# Editing a minibinder against peptidyl-tRNA hydrolase

The target is peptidyl-tRNA hydrolase.

Target sequence: MTLKQVIVVRDDLKLSRGKLAVQVAHAAIIGYLKSDSSLRRKWLDEGQKKVVLKVKSLEELLGIKHKAESLGLVTGLVQDAGLTEVPPGTITAVVIGPDEERKIDKVTGNLPLLK

Starting binder: QNFSKEVKIHLSIIVSAMLLVIKSQKELKEAYNAFMADGGWSKDLKPGMKYLYDRYTYDDLKAMFG

Here is the predicted structure of the unmutated complex.
Amino acid sequence: MTLKQVIVVRDDLKLSRGKLAVQVAHAAIIGYLKSDSSLRRKWLDEGQKKVVLKVKSLEELLGIKHKAESLGLVTGLVQDAGLTEVPPGTITAVVIGPDEERKIDKVTGNLPLLK
Amino acid sequence: QNFSKEVKIHLSIIVSAMLLVIKSQKELKEAYNAFMADGGWSKDLKPGMKYLYDRYTYDDLKAMFG
């Protein structure tokens, strides 16, 4: 059984790499803190596999979040605090898990990797 | 002792996540500075532990991840 955490970012916002990295970091810790203690401990022991994927709109992002929740996956939402090129409160990322890869793949298997 | 271990786990998660996006040392430094300006370690973590997280410098965090 292999665990991963998936972080889905809004590629349409055109954030700089440094600021995007900050949003991804917030997502990662939020998902960890919300997750079941036994799942997150096993994930840590396996090496904390993370995958960053992208979508082109807020609508796609929220659709992914809702789909993950419908399958019983833990999710979190990241909102920018106003330290980026975007308005304060902008939704920038969604985190899913950590959880089983097979469960998360049902939601995110078609999304492109952030390059 | 427990605080130190929990802090290191949280820092490992945050920094390893940044490293998935960052492609250079310049971008790492910019990301760290932006992160600290955005409330730092305490934005997502327990406020009462802020002084423990604030002890770690950029150099210490970089060394934790190689």

All structures and effects on binding described here come from computational prediction, not from laboratory measurement.

## Round 1: M to R at position 18

The variant with M to R at position 18 looks like a far worse binder in the prediction than the starting design, which serves as the first template. Binder M18, in helix 1, rests against target A21 and A25, and with arginine there the binder has no reliable placement at all. Alanines offer nothing to pair with a charge, so the likely problem is the cost of burying arginine against them. The edit is dropped.

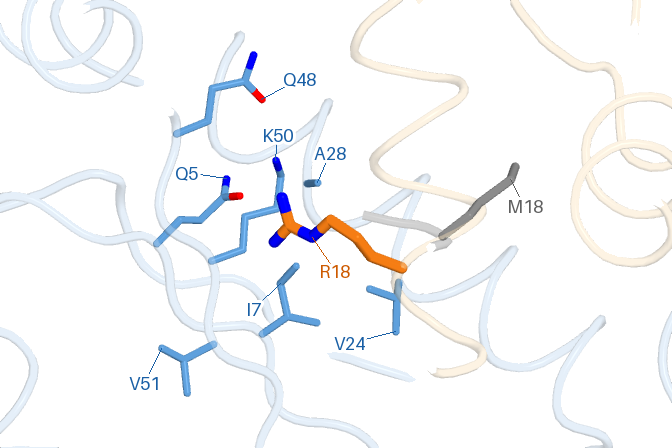
M to R at position 18, with the variant laid onto the earlier pose near target V24, A28, Q48 and K50; the old side chain is gray, the new one orange and target residues blue. Each close-up shows one of several predicted models, with close polar atoms joined by dashes; the text counts only contacts that most of the models share.

## Round 2: A to L at position 17, E to A at position 27

If A to L at position 17 and E to A at position 27 are tested together, they are expected to come out far behind the template. Binder A17 sits in helix 1 against target V24, A25 and K50, while binder E27 in helix 2 touches target R17. The variant yields no trustworthy complex. My guess is that leucine overfills a space suited to a methyl group, though the two edits cannot be separated. Neither is kept.

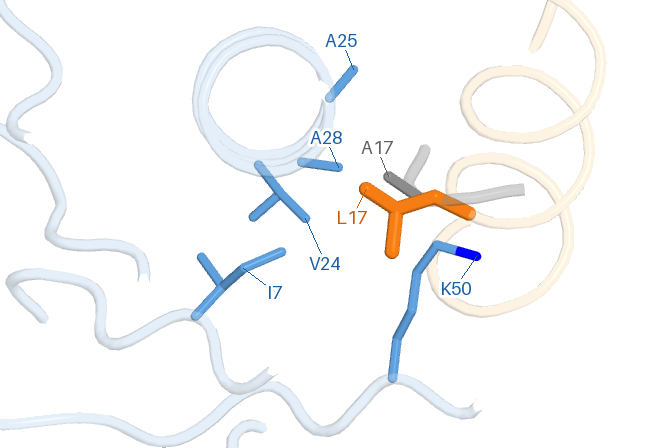
A to L at position 17, with target I7, V24, A25, A28 and K50.

## Round 3: K to E at position 23, E to D at position 27

Relative to the template, K to E at position 23 with E to D at position 27 leaves the predicted association about the same. Binder K23, in a loop, hydrogen bonds to the backbone of target K115 but lies near the like charge of target R17. Glutamate removes both the repulsion and the bond, and only grazes that arginine. The shorter binder D27 has no lasting contact, while binder D38 gains a hydrogen bond to target Q23. These changes may simply cancel, and the template stays.

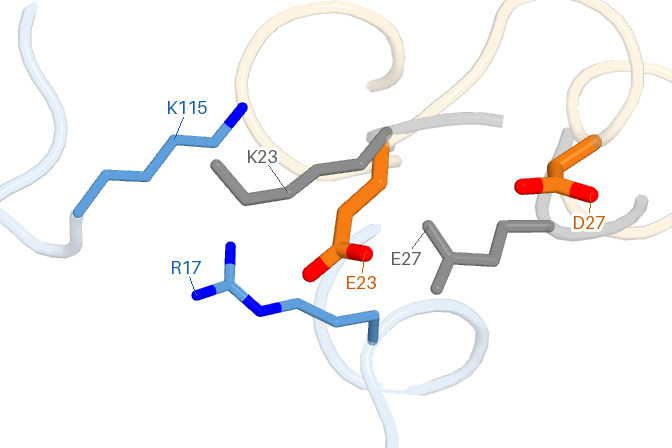
K to E at position 23 and E to D at position 27, with target R17 and K115.

## Round 4: V to I at position 21

According to the prediction, V to I at position 21 makes the binder no better or worse at holding the target. At this helix 1 position, both residues lie against target R17, L20, A21 and V24 and make a backbone hydrogen bond to that arginine. The site apparently has room for one more carbon without rewarding it, so valine stays.

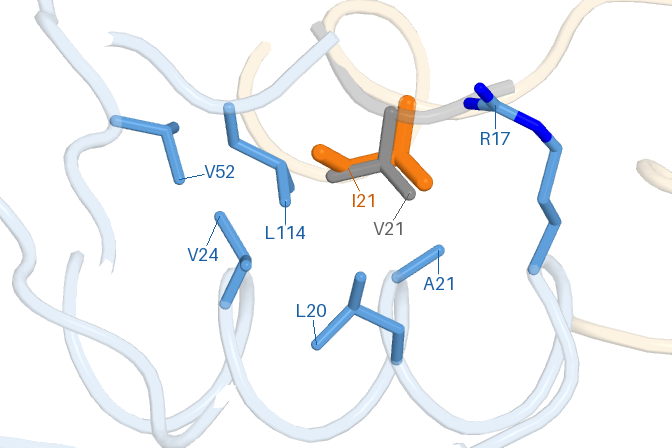
V to I at position 21, among target R17, L20, A21, V24, V52 and L114.

## Round 5: V to E at position 21, K to Y at position 23

Incorporating V to E at position 21 and K to Y at position 23 is predicted to reduce affinity sharply. The template has V21 on a largely nonpolar patch and K23 bonded to the backbone of target K115, whereas the variant cannot be placed with confidence. A carboxylate pushed against target L20 and V24 is a plausible cause, although the tyrosine may contribute. Both edits are discarded.

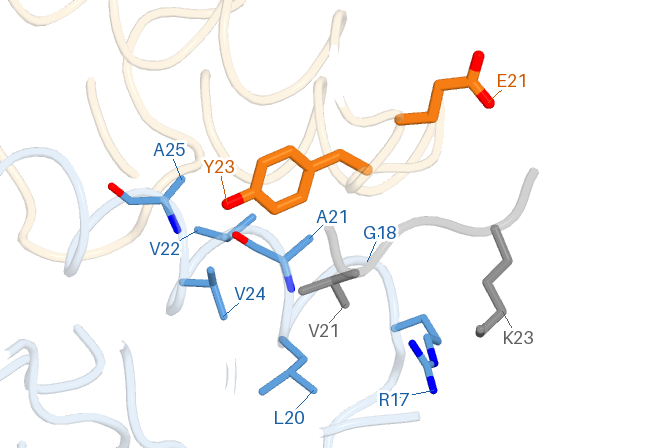
V to E at position 21 and K to Y at position 23, with the variant laid onto the earlier pose near target R17, L20, A21 and V24.

## Round 6: I to A at position 9

The variant with I to A at position 9 looks like neither a better nor a worse binder than the template in the prediction. Binder I9, in helix 1, covers target Y32 and L44, while alanine just brushes the leucine. Around target R17, binder E27 gains a salt bridge, V21 loses its backbone hydrogen bond and the charge of K23 is no longer close. Either the I9 packing matters little or these shifts compensate for it. Isoleucine is retained.

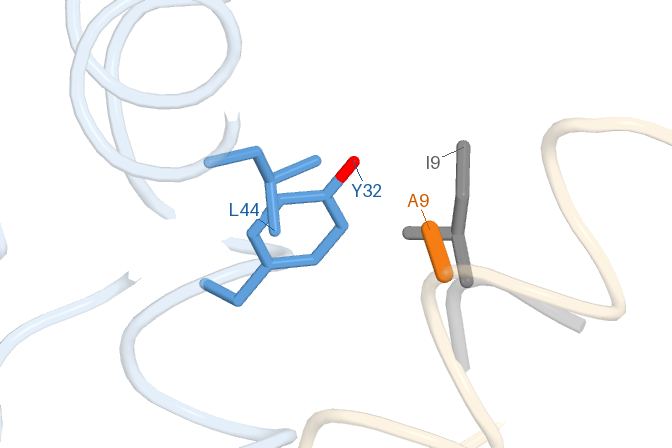
I to A at position 9, with target Y32 and L44.

## Round 7: L to E at position 45

If L to E at position 45 is tested, it is expected to come out ahead of the template. Binder L45, in helix 3, leans on target I29. Glutamate instead hydrogen bonds to target H26 and lies against target I30, which suggests that a polar partner suits this histidine.

The effect also spreads. Binder E27 and D44 form salt bridges with target R17 and K34 respectively, binder M49 picks up target I29, and binder K23 no longer crowds the arginine's charge. Hydrogen bonds from binder V21 to target R17 and from binder D38 to target H26 are lost, so the gain is hard to assign to any single contact. This variant becomes the template.

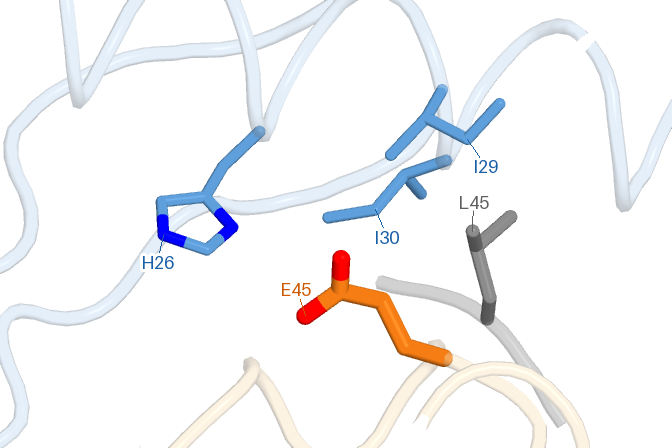
L to E at position 45, with the old binder laid onto the new pose beside target H26, I29 and I30.

## Round 8: A to R at position 31

Relative to the template, A to R at position 31 weakens the predicted association. Binder A31, in helix 2, lightly touches target G18, A21 and V22, and arginine only skims target R17 and G18. The binder shifts: its M18 reaches target V22, but its F35 leaves target A25 and H26, and its D44 loses the salt bridge. A long cation probably fits poorly so close to the target helix and its arginine. Alanine stays.

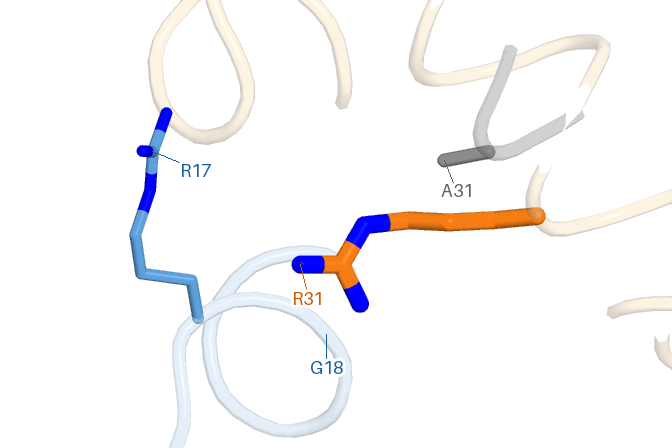
A to R at position 31, with the old binder laid onto the new pose beside target R17 and G18.

## Round 9: M to F at position 18, E to L at position 45

Incorporating M to F at position 18 and E to L at position 45 is predicted to reduce affinity. Phenylalanine meets target A21 and A25 just as methionine does. Leucine gives up the glutamate's hydrogen bond to target H26 for faint contact with target I29 and L33. The salt bridges of binder E27 and D44 disappear, and the hydrogen bonds of binder V21 and D38 return. Undoing round 7 could explain the loss, leaving the effect of phenylalanine unknown. Neither edit carries forward.

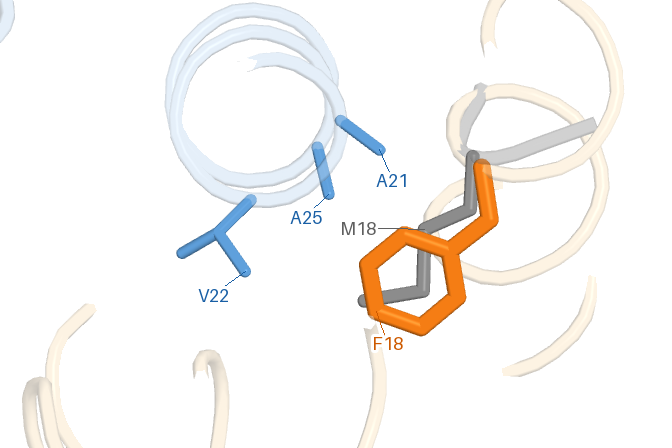
M to F at position 18, with target A21, V22 and A25.

## Round 10: I to W at position 13

According to the prediction, I to W at position 13 makes the binder far worse at holding the target. Binder I13, in helix 1, nestles among target A28, I29, Y32, W43 and L44. Tryptophan keeps target Y32 and L44 and reaches Q48, but loses the rest of the pocket, presumably because it is too large to enter. Binder I9 and H10 also lose packing, and binder S16 loses its hydrogen bond to target Q48. New contacts from binder I14 and F35 to target I29 do not rescue the edit, which is dropped.

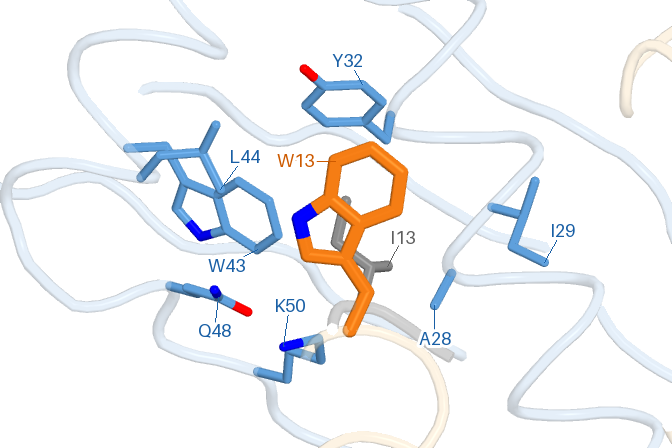
I to W at position 13, with target A28, I29, Y32, W43, L44 and Q48.

## Round 11: D to N at position 44

In the prediction, the variant with D to N at position 44 looks about as good a binder as the template. Binder D44, in helix 3, forms a salt bridge with target K34. Neutral asparagine instead touches target I30 and V78 and hydrogen bonds to the backbone of target Q79, while binder M49 leaves target I29. The salt bridge therefore seems replaceable. The template is unchanged.

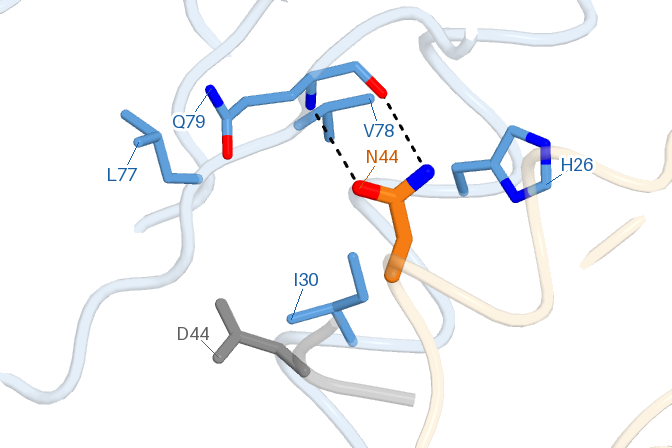
D to N at position 44, with the old binder laid onto the new pose near target H26, I30, V78 and Q79.

## Round 12: I to K at position 22

If I to K at position 22 is tested, it is expected to fall behind the template. Binder I22, in the loop after helix 1, contacts target R17 and A21, and lysine keeps these and adds target G18. Binder D38 regains its hydrogen bond to target H26, while binder M49 loses target L33. The contacts do not clearly explain the decline, though a positive charge beside target R17 may be unfavorable. Isoleucine stays.

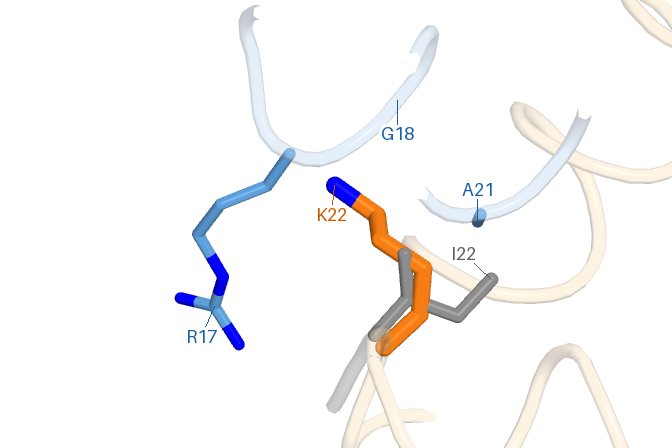
I to K at position 22, with target R17, G18 and A21.

## Round 13: L to F at position 20, D to M at position 44

Relative to the template, L to F at position 20 with D to M at position 44 greatly weakens the modelled association. In helix 1, phenylalanine keeps leucine's partners, target K50 and V52. Methionine trades the salt bridge for packing against target I29, I30 and L33. Binder H10, I14 and D38 gain contacts, but binder S16 loses its bond to target Q48, binder M18 leaves target A21 and binder M49 leaves target I29. Either larger side chain could be unseating helix 1, and neither is kept.

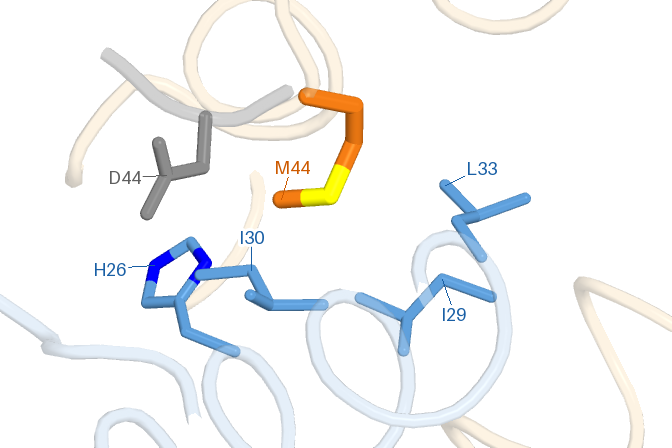
D to M at position 44, with the old binder laid onto the new pose near target H26, I29, I30 and L33.

## Round 14: W to F at position 41

According to the prediction, W to F at position 41 leaves the binder's hold on the target about the same. Binder W41, in a loop, rests on target H26, while the smaller ring makes no consistent contact. Binder D38 gains a hydrogen bond to that histidine, which may offset the loss. Tryptophan is retained.

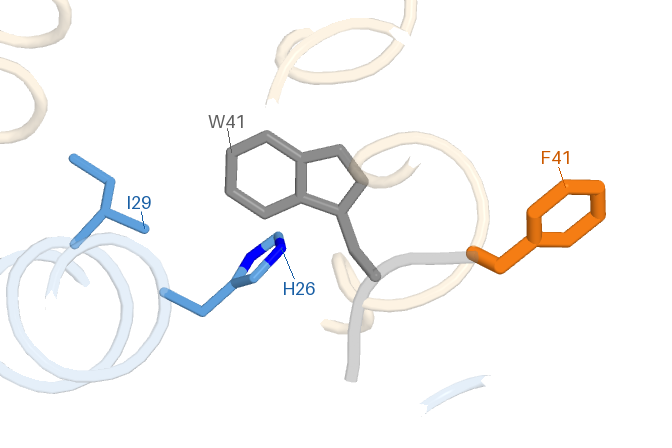
W to F at position 41, with target H26 and I29.

## Round 15: D to E at position 44, P to A at position 47

Incorporating D to E at position 44 and P to A at position 47 is predicted to boost affinity greatly. Direct contacts do not explain this: binder E44 gives up the salt bridge to target K34 without finding a stable partner, and position 47 has none before or after.

Both positions lie in helix 3, and glutamate and alanine generally favor helices more than aspartate and proline do. A better-formed helix might reseat the binder, though neither edit can be credited alone. Binder I14 now packs against target A25 and I29, and binder V21 recovers its backbone bond to target R17. Meanwhile, binder H10 leaves target Y32, binder F35 leaves target A25 and binder E27 loses its salt bridge. Both edits enter the template.

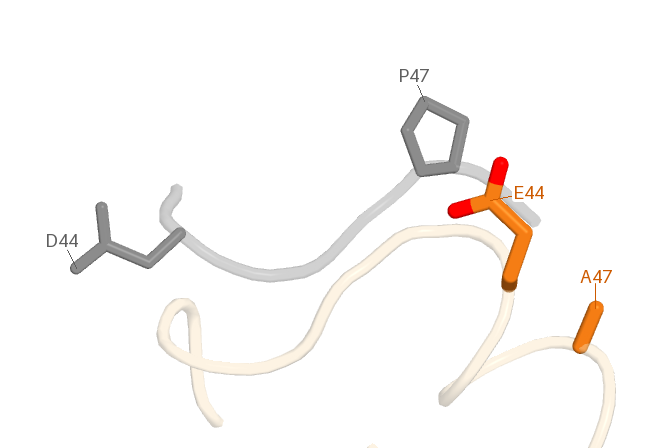
D to E at position 44 and P to A at position 47, with the old binder laid onto the new pose and no target residue near enough to draw.

## Round 16: M to Y at position 18, V to W at position 21

The variant with M to Y at position 18 and V to W at position 21 looks like a far worse binder than the template in the prediction. Tyrosine keeps target A21 and A25 and adds V22, and tryptophan keeps all of valine's partners. Binder I22 gains contact with target A21 and binder E27 regains its salt bridge, but binder A17 and L20 lose target V24 and V52 respectively. One or both rings may be propping helix 1 off the surface. Both edits are dropped.

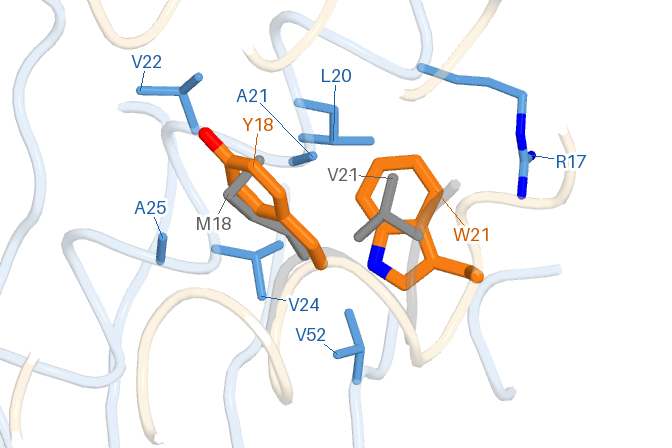
M to Y at position 18 and V to W at position 21, with target R17, L20, A21, V22, V24, A25 and V52.

## The resulting design and what the target wants

The best design comes from round 15 and is predicted to bind far better than the start. It carries D to E at position 44, L to E at position 45 and P to A at position 47.

Final binder: QNFSKEVKIHLSIIVSAMLLVIKSQKELKEAYNAFMADGGWSKEEKAGMKYLYDRYTYDDLKAMFG

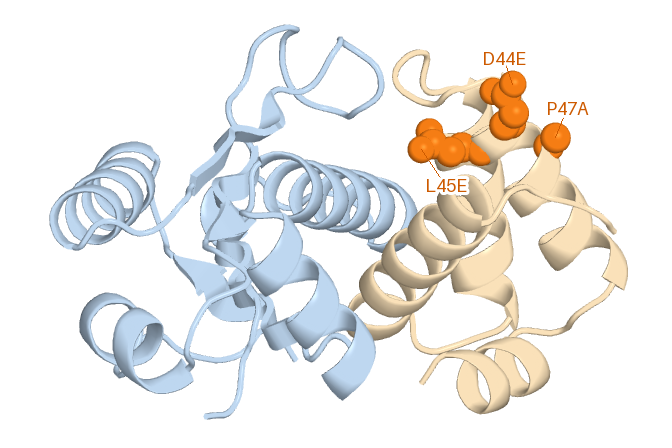
The whole final complex, with the target pale blue, the binder pale orange and side chains that differ from the start as orange spheres.

The predictions favor a closely seated helix 1 with modestly sized nonpolar side chains. Binder I13 fills the pocket by target Y32 and W43. Binder I14, A17, M18 and V21 follow the target helix from R17 to I29, and binder L20 covers target K50 and V52. Small polar residues complete this face, with binder S12 and S16 hydrogen bonding to target Q48. Position 21 tolerates isoleucine, and position 9 tolerates alanine.

Outside helix 1, binder D38 and W41 engage target H26 in the confidently modelled final complex, though phenylalanine is tolerated at 41. The predictions prefer alanine to arginine at 31 and favor glutamate at 45, along with the pairing of E44 and A47. None of those three edited residues ends up in steady contact with the target, so their benefit may be indirect.

The predictions argue against tryptophan at binder position 13, arginine at 18, and positive charges at 22 or 31 near target R17. Extra bulk at 17, aromatic rings at 18, 20 or 21, glutamate at 21 and methionine at 44 are also suspect, with the caveat that each appears only alongside another edit.